# A helical minibinder against a bacterial FHA domain-containing protein

The starting design is an 82-residue minibinder that lays two helices and their connecting loop against a bacterial FHA domain-containing protein. All structures and binding changes here come from computation, not experiment.

Target sequence: MADPVVGWLVVIDGPGKGNYLKLGNGQNSIGRGPTERVKLDFGDEQISRANHAILTFDPRGLSFYIQQGSGTNLAYLNNSPVLAPAQLSPGSRITLGETTLLFVPLCGENFTWDEE

Starting binder: MSRRERERRERRIRRLERRLEAAQEKLEEAKALLRLIADVRASSGGGDDDPASYAKIDDLYEAMQILEQIKRRLKRRLRRLR

Co-folded model of the target and the binder:
């Protein structure tokens, strides 16, 4: 697998409920448009087309972060606006528009795809 | 066997045991994710006749298969050392 999965986002509320999206190493742009690495194109028009939020897996620190994207629409982490980059914990809830995503990490300090 | 050799072998065993435990935990978490997805889909009230509305779970099954392979390799290595 050329870009192995490092975690998932599960749509638990809003348009597209029941879908999940994979996360890869580095920056995962989140938006409803076709250029996004994480495409939330299930009908929530309050999600920006591009860069509503960016979810980053840092393979050096083995941790996940979320930050405000380039647009003006806010992202929320556990019901608080993301005004600065924030570290995610397993089960963190991310809200974009009317869509709520559940964060499920696979990789972290206790597991990576590297066997070394 | 010398004390130093025995101690090195024991450290290798503990390292492999920790890796095996981690792989097993991630496999169980992947199974829990499958159950979560199924529960969310059942609660959505929408029909399940729109395949474009649901992401395929093949990637999750692939990750689980790789985790099972890792577990098998670690178990074989542990059997050789014990």
């Amino acid at each position: 697998m050329a870009d192995p999965v490092v975690g998932w986002l599960v749509v638990i509320d809003g348009p597209g409920k029941g879908n999940y999206l994979k996360l890869g190493n580095g920056q995962n742009s989140i938006g409803r448009g076709p250029t996004e690495r994480v495409k939330l194109d299930f009908g929530d028009e309050q999600i920006s087309r591009a860069n509503h939020a960016i979810l980053t897996f840092d393979p050096r620190g083995l941790s996940f972060y979320i930050q405000q994207g380039s647009g003006t629409n806010l992202a929320y982490l556990n019901n608080s606006p993301v005004l600065a980059p924030a570290q995610l914990s397993p089960g963190s809830r991310i809200t974009l528009g009317e869509t709520t995503l559940l964060f499920v990490p696979l990789c972290g300090e206790n597991f990576t795809w590297d066997e070394e | 066997m010398s004390r130093r050799e025995r101690e090195r072998r024991e450290r290798r065993i503990r390292r492999l045991e920790r890796r095996l435990e981690a792989a097993q935990e991630k496999l169980e978490e992947a199974k829990a994710l499958l159950r979560l997805i199924a529960d969310v889909r059942a609660s959505s009230g929408g029909g399940d006749d729109d395949p474009a509305s649901y992401a395929k779970i093949d990637d999750l099954y692939e990750a689980m298969q790789i985790l099972e392979q890792i577990k098998r390799r670690l178990k074989r290595r542990l059997r050789r050392l014990r």

Helix 1 runs from the target's F111 and L106, past its strand residues W8 and Y20, to its K17 and G18. The binder's loop hydrogen-bonds to target N19 and Y20, and helix 2 returns across target W8 toward W113 and E115. Below, residues belong to the binder unless assigned to the target.

## The loop and the inner faces of the helices

The first variant combines K56M and D58V. In the starting design, our initial baseline, the backbone of K56 hydrogen-bonds to target Y20, which D58 on helix 2 only grazes. Our model suggests that the pair greatly hinders recognition of the target. No reliable pose emerges, and since methionine can make the same backbone bond, the old contacts do not explain why.

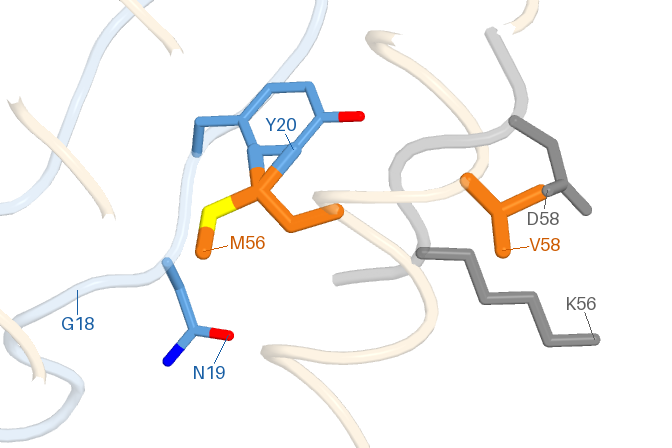
K56M and D58V beside target G18, N19 and Y20, with old side chains gray, new ones orange and target residues blue. Throughout, dashed lines are the polar contacts of just the one model drawn; the text follows the consensus of the predictions, so the two can differ.

K26M and V40T both alter helix 1. K26 lies against target L106 and F111 and hydrogen-bonds to the former's backbone, while V40 rests on target I12, K17 and G18. When both enter the baseline, predicted binding is severely weakened, with no settled pose. Threonine's hydroxyl may suit the nonpolar target I12 poorly, though its effect is not isolated.

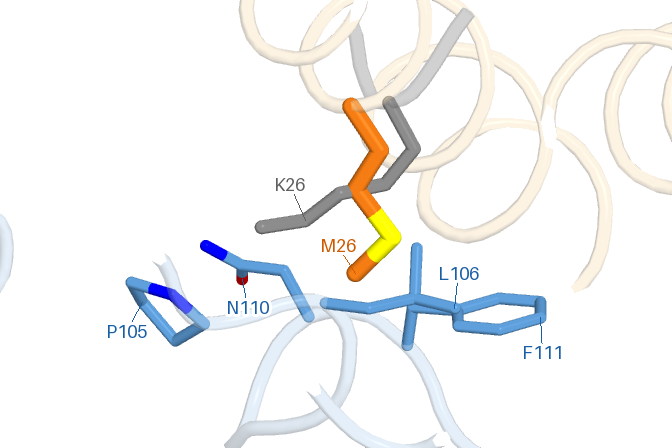
K26M near target L106 and F111.

L33V and I37R change the middle of the interface, where L33 meets target W8 and V104 and I37 meets target Y20. Predicted affinity falls far below the baseline's, and the binder's placement becomes uncertain. Shortening one hydrophobic side chain and charging its neighbor plausibly spoils the fit over these aromatic rings.

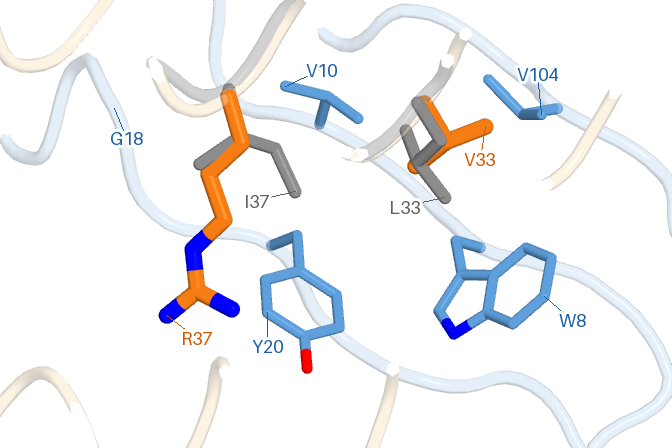
L33V and I37R overlaid on the earlier pose, with target W8, Y20 and V104.

L33F enlarges the leucine over target W8 and V104, and L67W enlarges the helix 2 leucine touching target F111. Set against the baseline, this variant is a much weaker binder in the model. It has no dependable pose, perhaps because the rings need more room than these sites offer.

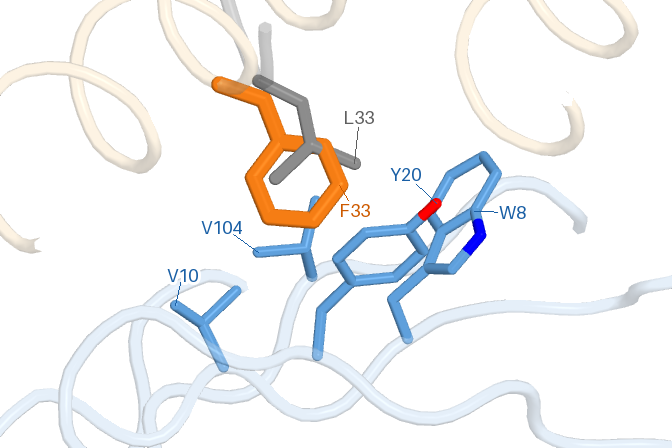
L33F among target W8, V10, Y20 and V104.

L36T changes a helix 1 residue that brushes target L102, while K56R keeps the positive charge where the loop bonds to target Y20. With both, the modelled binder appears to bind far less tightly. Its position is unresolved, and the original contacts offer no clear cause.

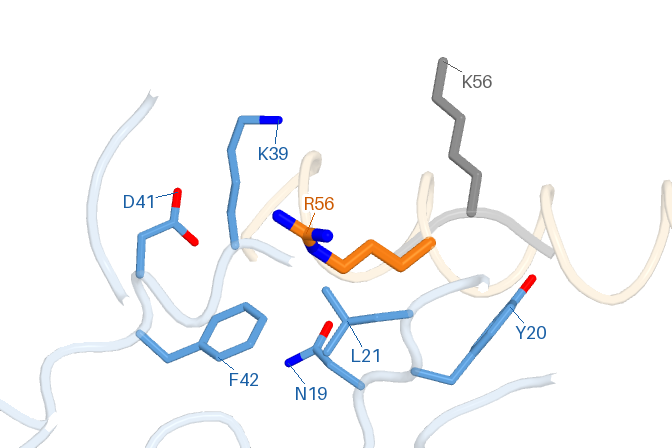
K56R near target N19, Y20 and D41.

R41F replaces a helix 1 arginine that rests on target G18 and hydrogen-bonds to its backbone. Its partner, A63I, enlarges a helix 2 alanine lightly touching target V5 and W113. The model suggests that together they strongly impair recognition, leaving no trustworthy pose. Either a lost hydrogen bond or crowding at position 63 could be responsible.

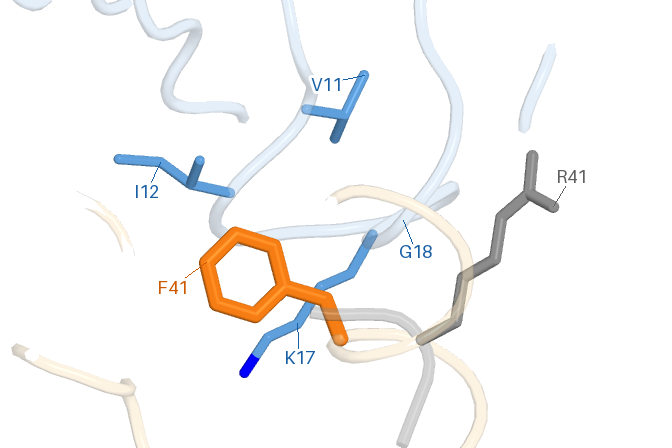
R41F beside target I12, K17 and G18.

K26E reverses the charge beside target L106 and F111, and L36M alters the marginal contact with target L102. When they are introduced, computed binding weakens sharply and no clear arrangement remains. Glutamate may be unwelcome near the backbone oxygen that lysine engages, although methionine could contribute too.

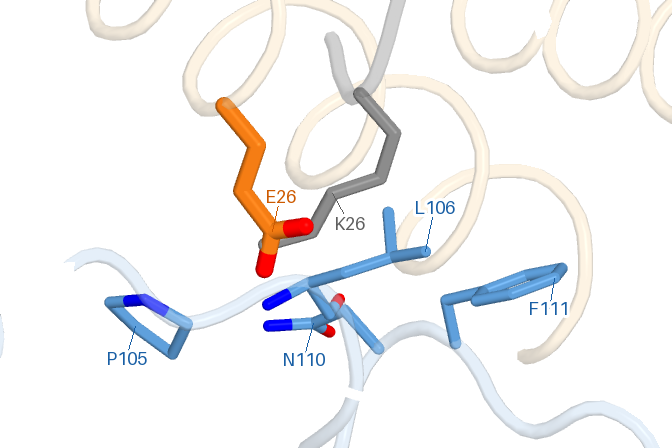
K26E with target P105, L106, N110 and F111.

R41F now accompanies L60K, so the contact with target G18 changes along with a helix 2 leucine covering target W8 and Y20. Expected affinity is greatly diminished versus the baseline. The pose is indeterminate, but burying a charge against those rings is a likely cost, on top of losing arginine's hydrogen bond.

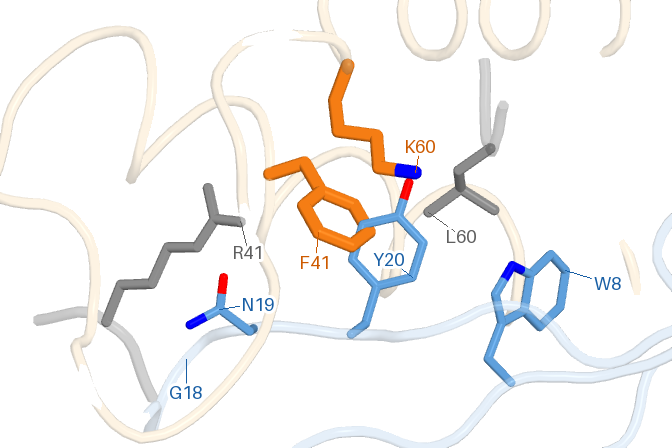
R41F and L60K overlaid on the earlier pose, with target W8, G18 and Y20.

L27V alters a helix 1 residue without lasting target contact, and K56D reverses the charge at the loop's bond to target Y20. This variant is predicted to be a far weaker binder than the baseline and cannot be placed reliably. The contacts give no direct explanation, though either substitution might disturb the binder's own shape.

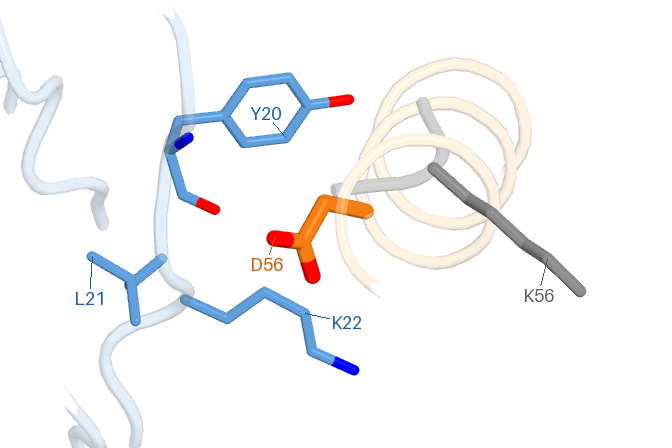
K56D beside target Y20, L21 and K22.

R41M and K56D change the residues that hydrogen-bond to target G18 and Y20, respectively. With this pair, the binder is expected to hold the target much less tightly. No convincing complex forms. Methionine's side chain cannot replace arginine as a donor, which may add to any effect of aspartate.

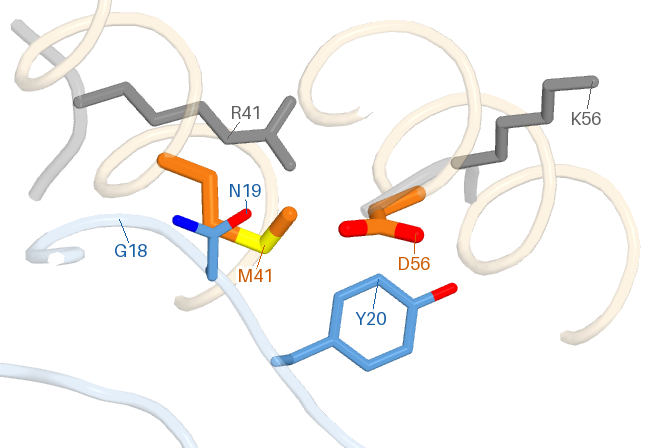
R41M and K56D overlaid on the earlier pose, with target G18, N19 and Y20.

L36M and K56R make conservative changes at the faint contact with target L102 and the backbone bond to target Y20. Our model suggests that recognition suffers greatly, with no well-defined pose. The contacts leave this unexplained, a reminder that similar side chains need not be interchangeable.

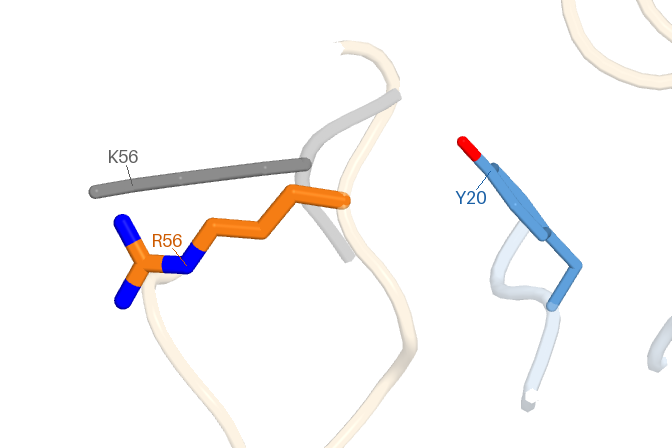
K56R next to target Y20.

K26A trims the lysine at target L106 and F111, and I37V shortens the isoleucine on target Y20. When both enter the baseline, predicted binding is essentially unchanged. A26 still touches target F111 but loses the hydrogen bond, V37 stays on target Y20, and S53 gains a hydrogen bond to target N19. The lysine's bond thus seems dispensable in this setting. Neither substitution is carried forward.

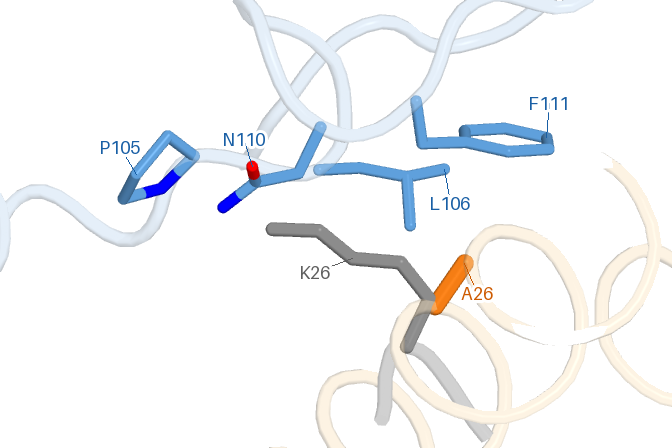
K26A near target L106 and F111.

## The flanks of the interface

E62L and I66V alter helix 2, where E62 touches target M1 and I66 touches target W113. Computed affinity drops steeply from the baseline, and the docking is uncertain. Valine may cover the tryptophan less well, but the lost glutamate could matter as much.

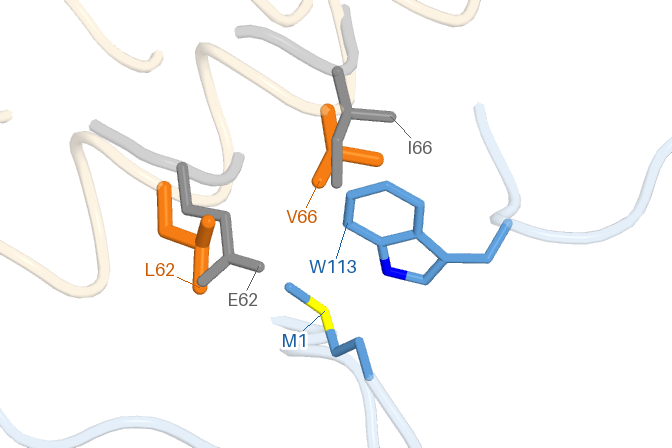
E62L and I66V with target M1 and W113.

On helix 1, A22V enlarges a residue skimming target N110, and R41P replaces the arginine bonded to target G18. Against the baseline, this variant is a far weaker predicted binder, without a credible pose. Proline cannot donate that hydrogen bond and may also distort the helix.

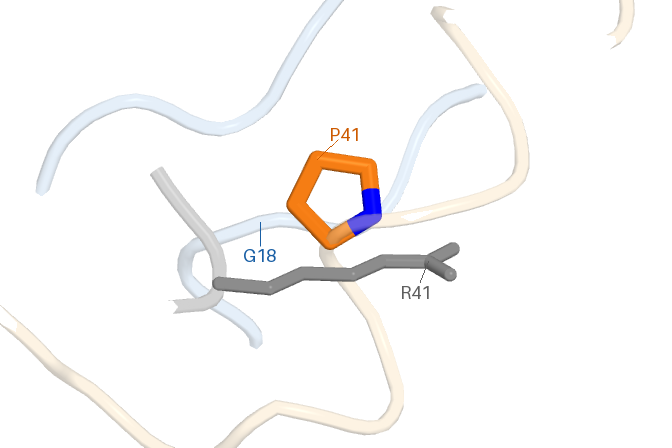
R41P beside target G18.

V40L lengthens the side chain resting on target I12, K17 and G18, while G46V changes a loop glycine with no persistent target contact. With these substitutions, the modelled binder appears to bind far more tightly. L40 keeps the same partners, and V46 still makes no regular contact. Leucine probably fills the site better, although valine could help by restricting the loop. Both substitutions enter the baseline.

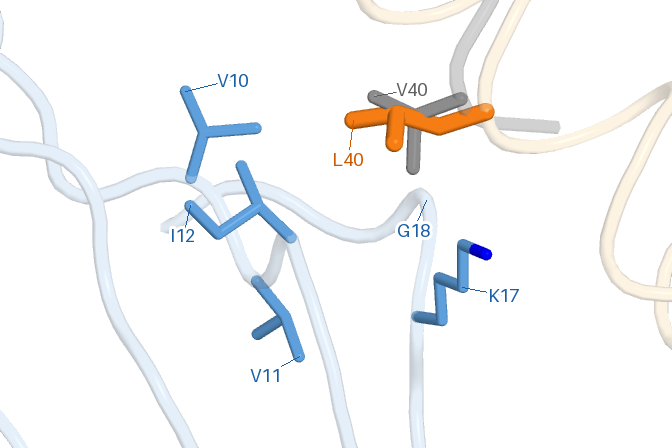
V40L among target V10, I12, K17 and G18.

I70K and R73K lie on helix 2. In the new baseline, I70 leans on target W113 and R73 forms a salt bridge with target E115. Our model suggests that the pair hinders recognition. K70 now touches target F111 and hydrogen-bonds to the backbone of target T112, but R19 loses its own bond to that backbone, and K73 no longer holds target E115. The new contacts apparently fail to repay the losses, so the baseline stands.

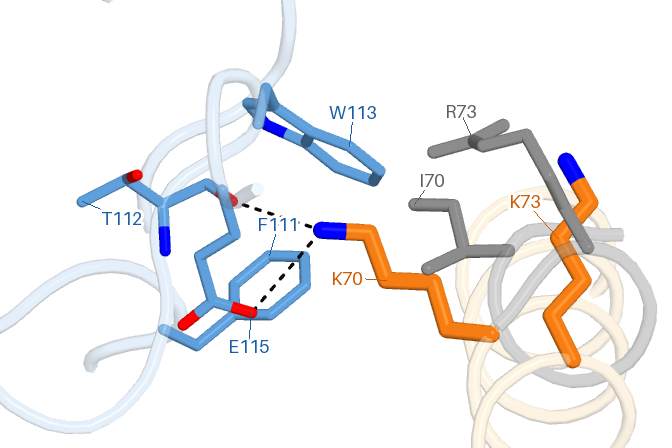
I70K and R73K with target F111, T112, W113 and E115.

## Around the target's W8 and Y20

L33Y puts an aromatic ring in place of the leucine on target W8 and V104. L67M replaces the leucine that now touches target F111 and W113. When they are introduced, predicted binding is greatly weakened and the pose is unreliable. Together with L33F, this hints that position 33 has little room for a ring, but both variants also alter position 67.

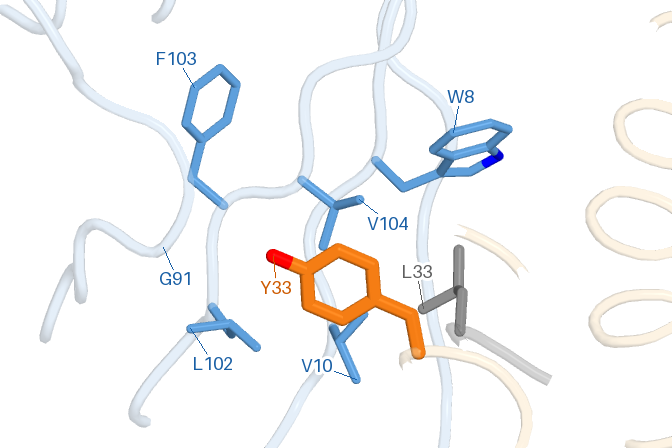
L33Y among target W8, V10, L102 and V104.

R41M removes the arginine at target G18, and A63V enlarges an alanine just within reach of target V5, W8 and W113. Modelled affinity is far lower than the baseline's, with no secure placement. As with R41F and A63I, a missing donor or crowding by a branched side chain could explain it.

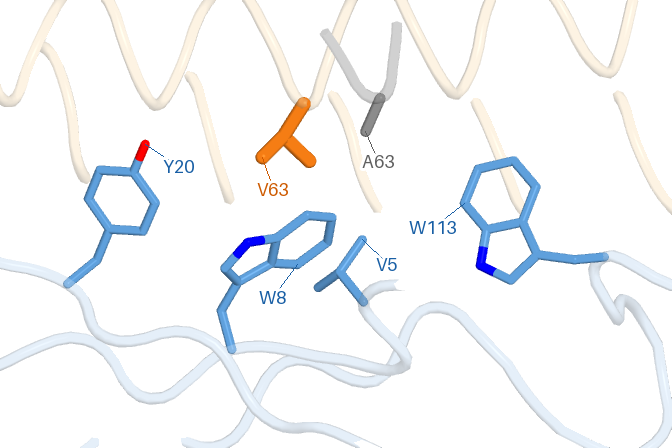
A63V overlaid on the earlier pose, with target V5, W8, Y20 and W113.

Y54F and I57L change the loop. In the baseline, Y54 grazes target N19 and the backbone of I57 hydrogen-bonds to target Y20. Set against that design, this variant is a stronger predicted binder. F54 settles on target G18, L57 lies against target Y20, and A63 gains packing on target W8. A subtly reseated loop may improve the nonpolar fit, though neither substitution can be credited alone. Both are kept.

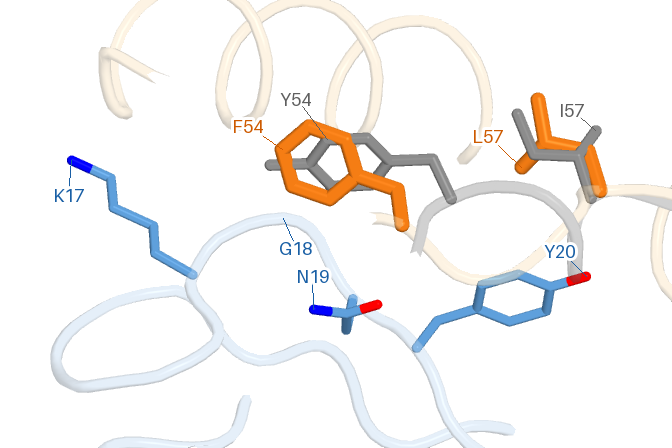
Y54F and I57L beside target K17, G18, N19 and Y20.

## The whole interface

The best design carries V40L, G46V, Y54F and I57L. It is predicted to bind far better than the start, with a confidently modelled interface.

Final binder: MSRRERERRERRIRRLERRLEAAQEKLEEAKALLRLIADLRASSGVGDDDPASFAKLDDLYEAMQILEQIKRRLKRRLRRLR

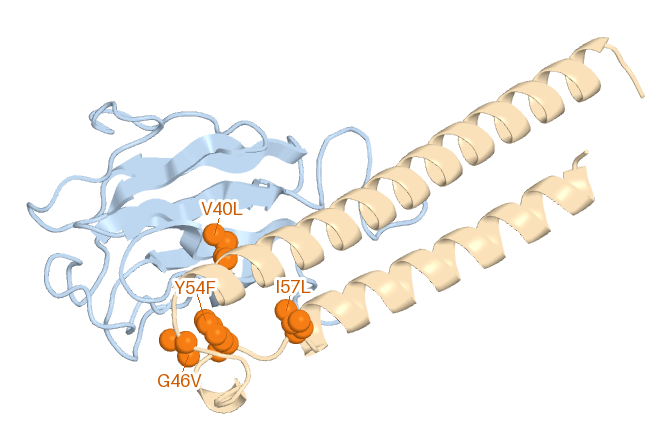
The final complex, with the target pale blue, the binder pale orange and side chains that differ from the start as orange spheres.

The predictions favor aliphatic side chains over the target's aromatic residues. L33, I37, L57 and L60 cover target W8 and Y20, while I66, L67 and I70 cover target F111 and W113, with a small A63 between these patches. They also favor leucine at position 40 against target I12, K17 and G18, and phenylalanine at position 54 on target G18.

Polar contacts border this surface. R41 and R19 hydrogen-bond to the target's backbone, the loop backbone at A55 and K56 engages target N19 and Y20, and R15, R73 and R77 pair with the target's acidic E115 and E116.

Because substitutions come in pairs, warnings about single positions remain inferences. The predictions disfavor rings at 33, branching at 63, positive charge at 37, 60 or 70, and replacement of R41, K56 or R73. They lean instead toward modest nonpolar refinements that leave the polar border in place.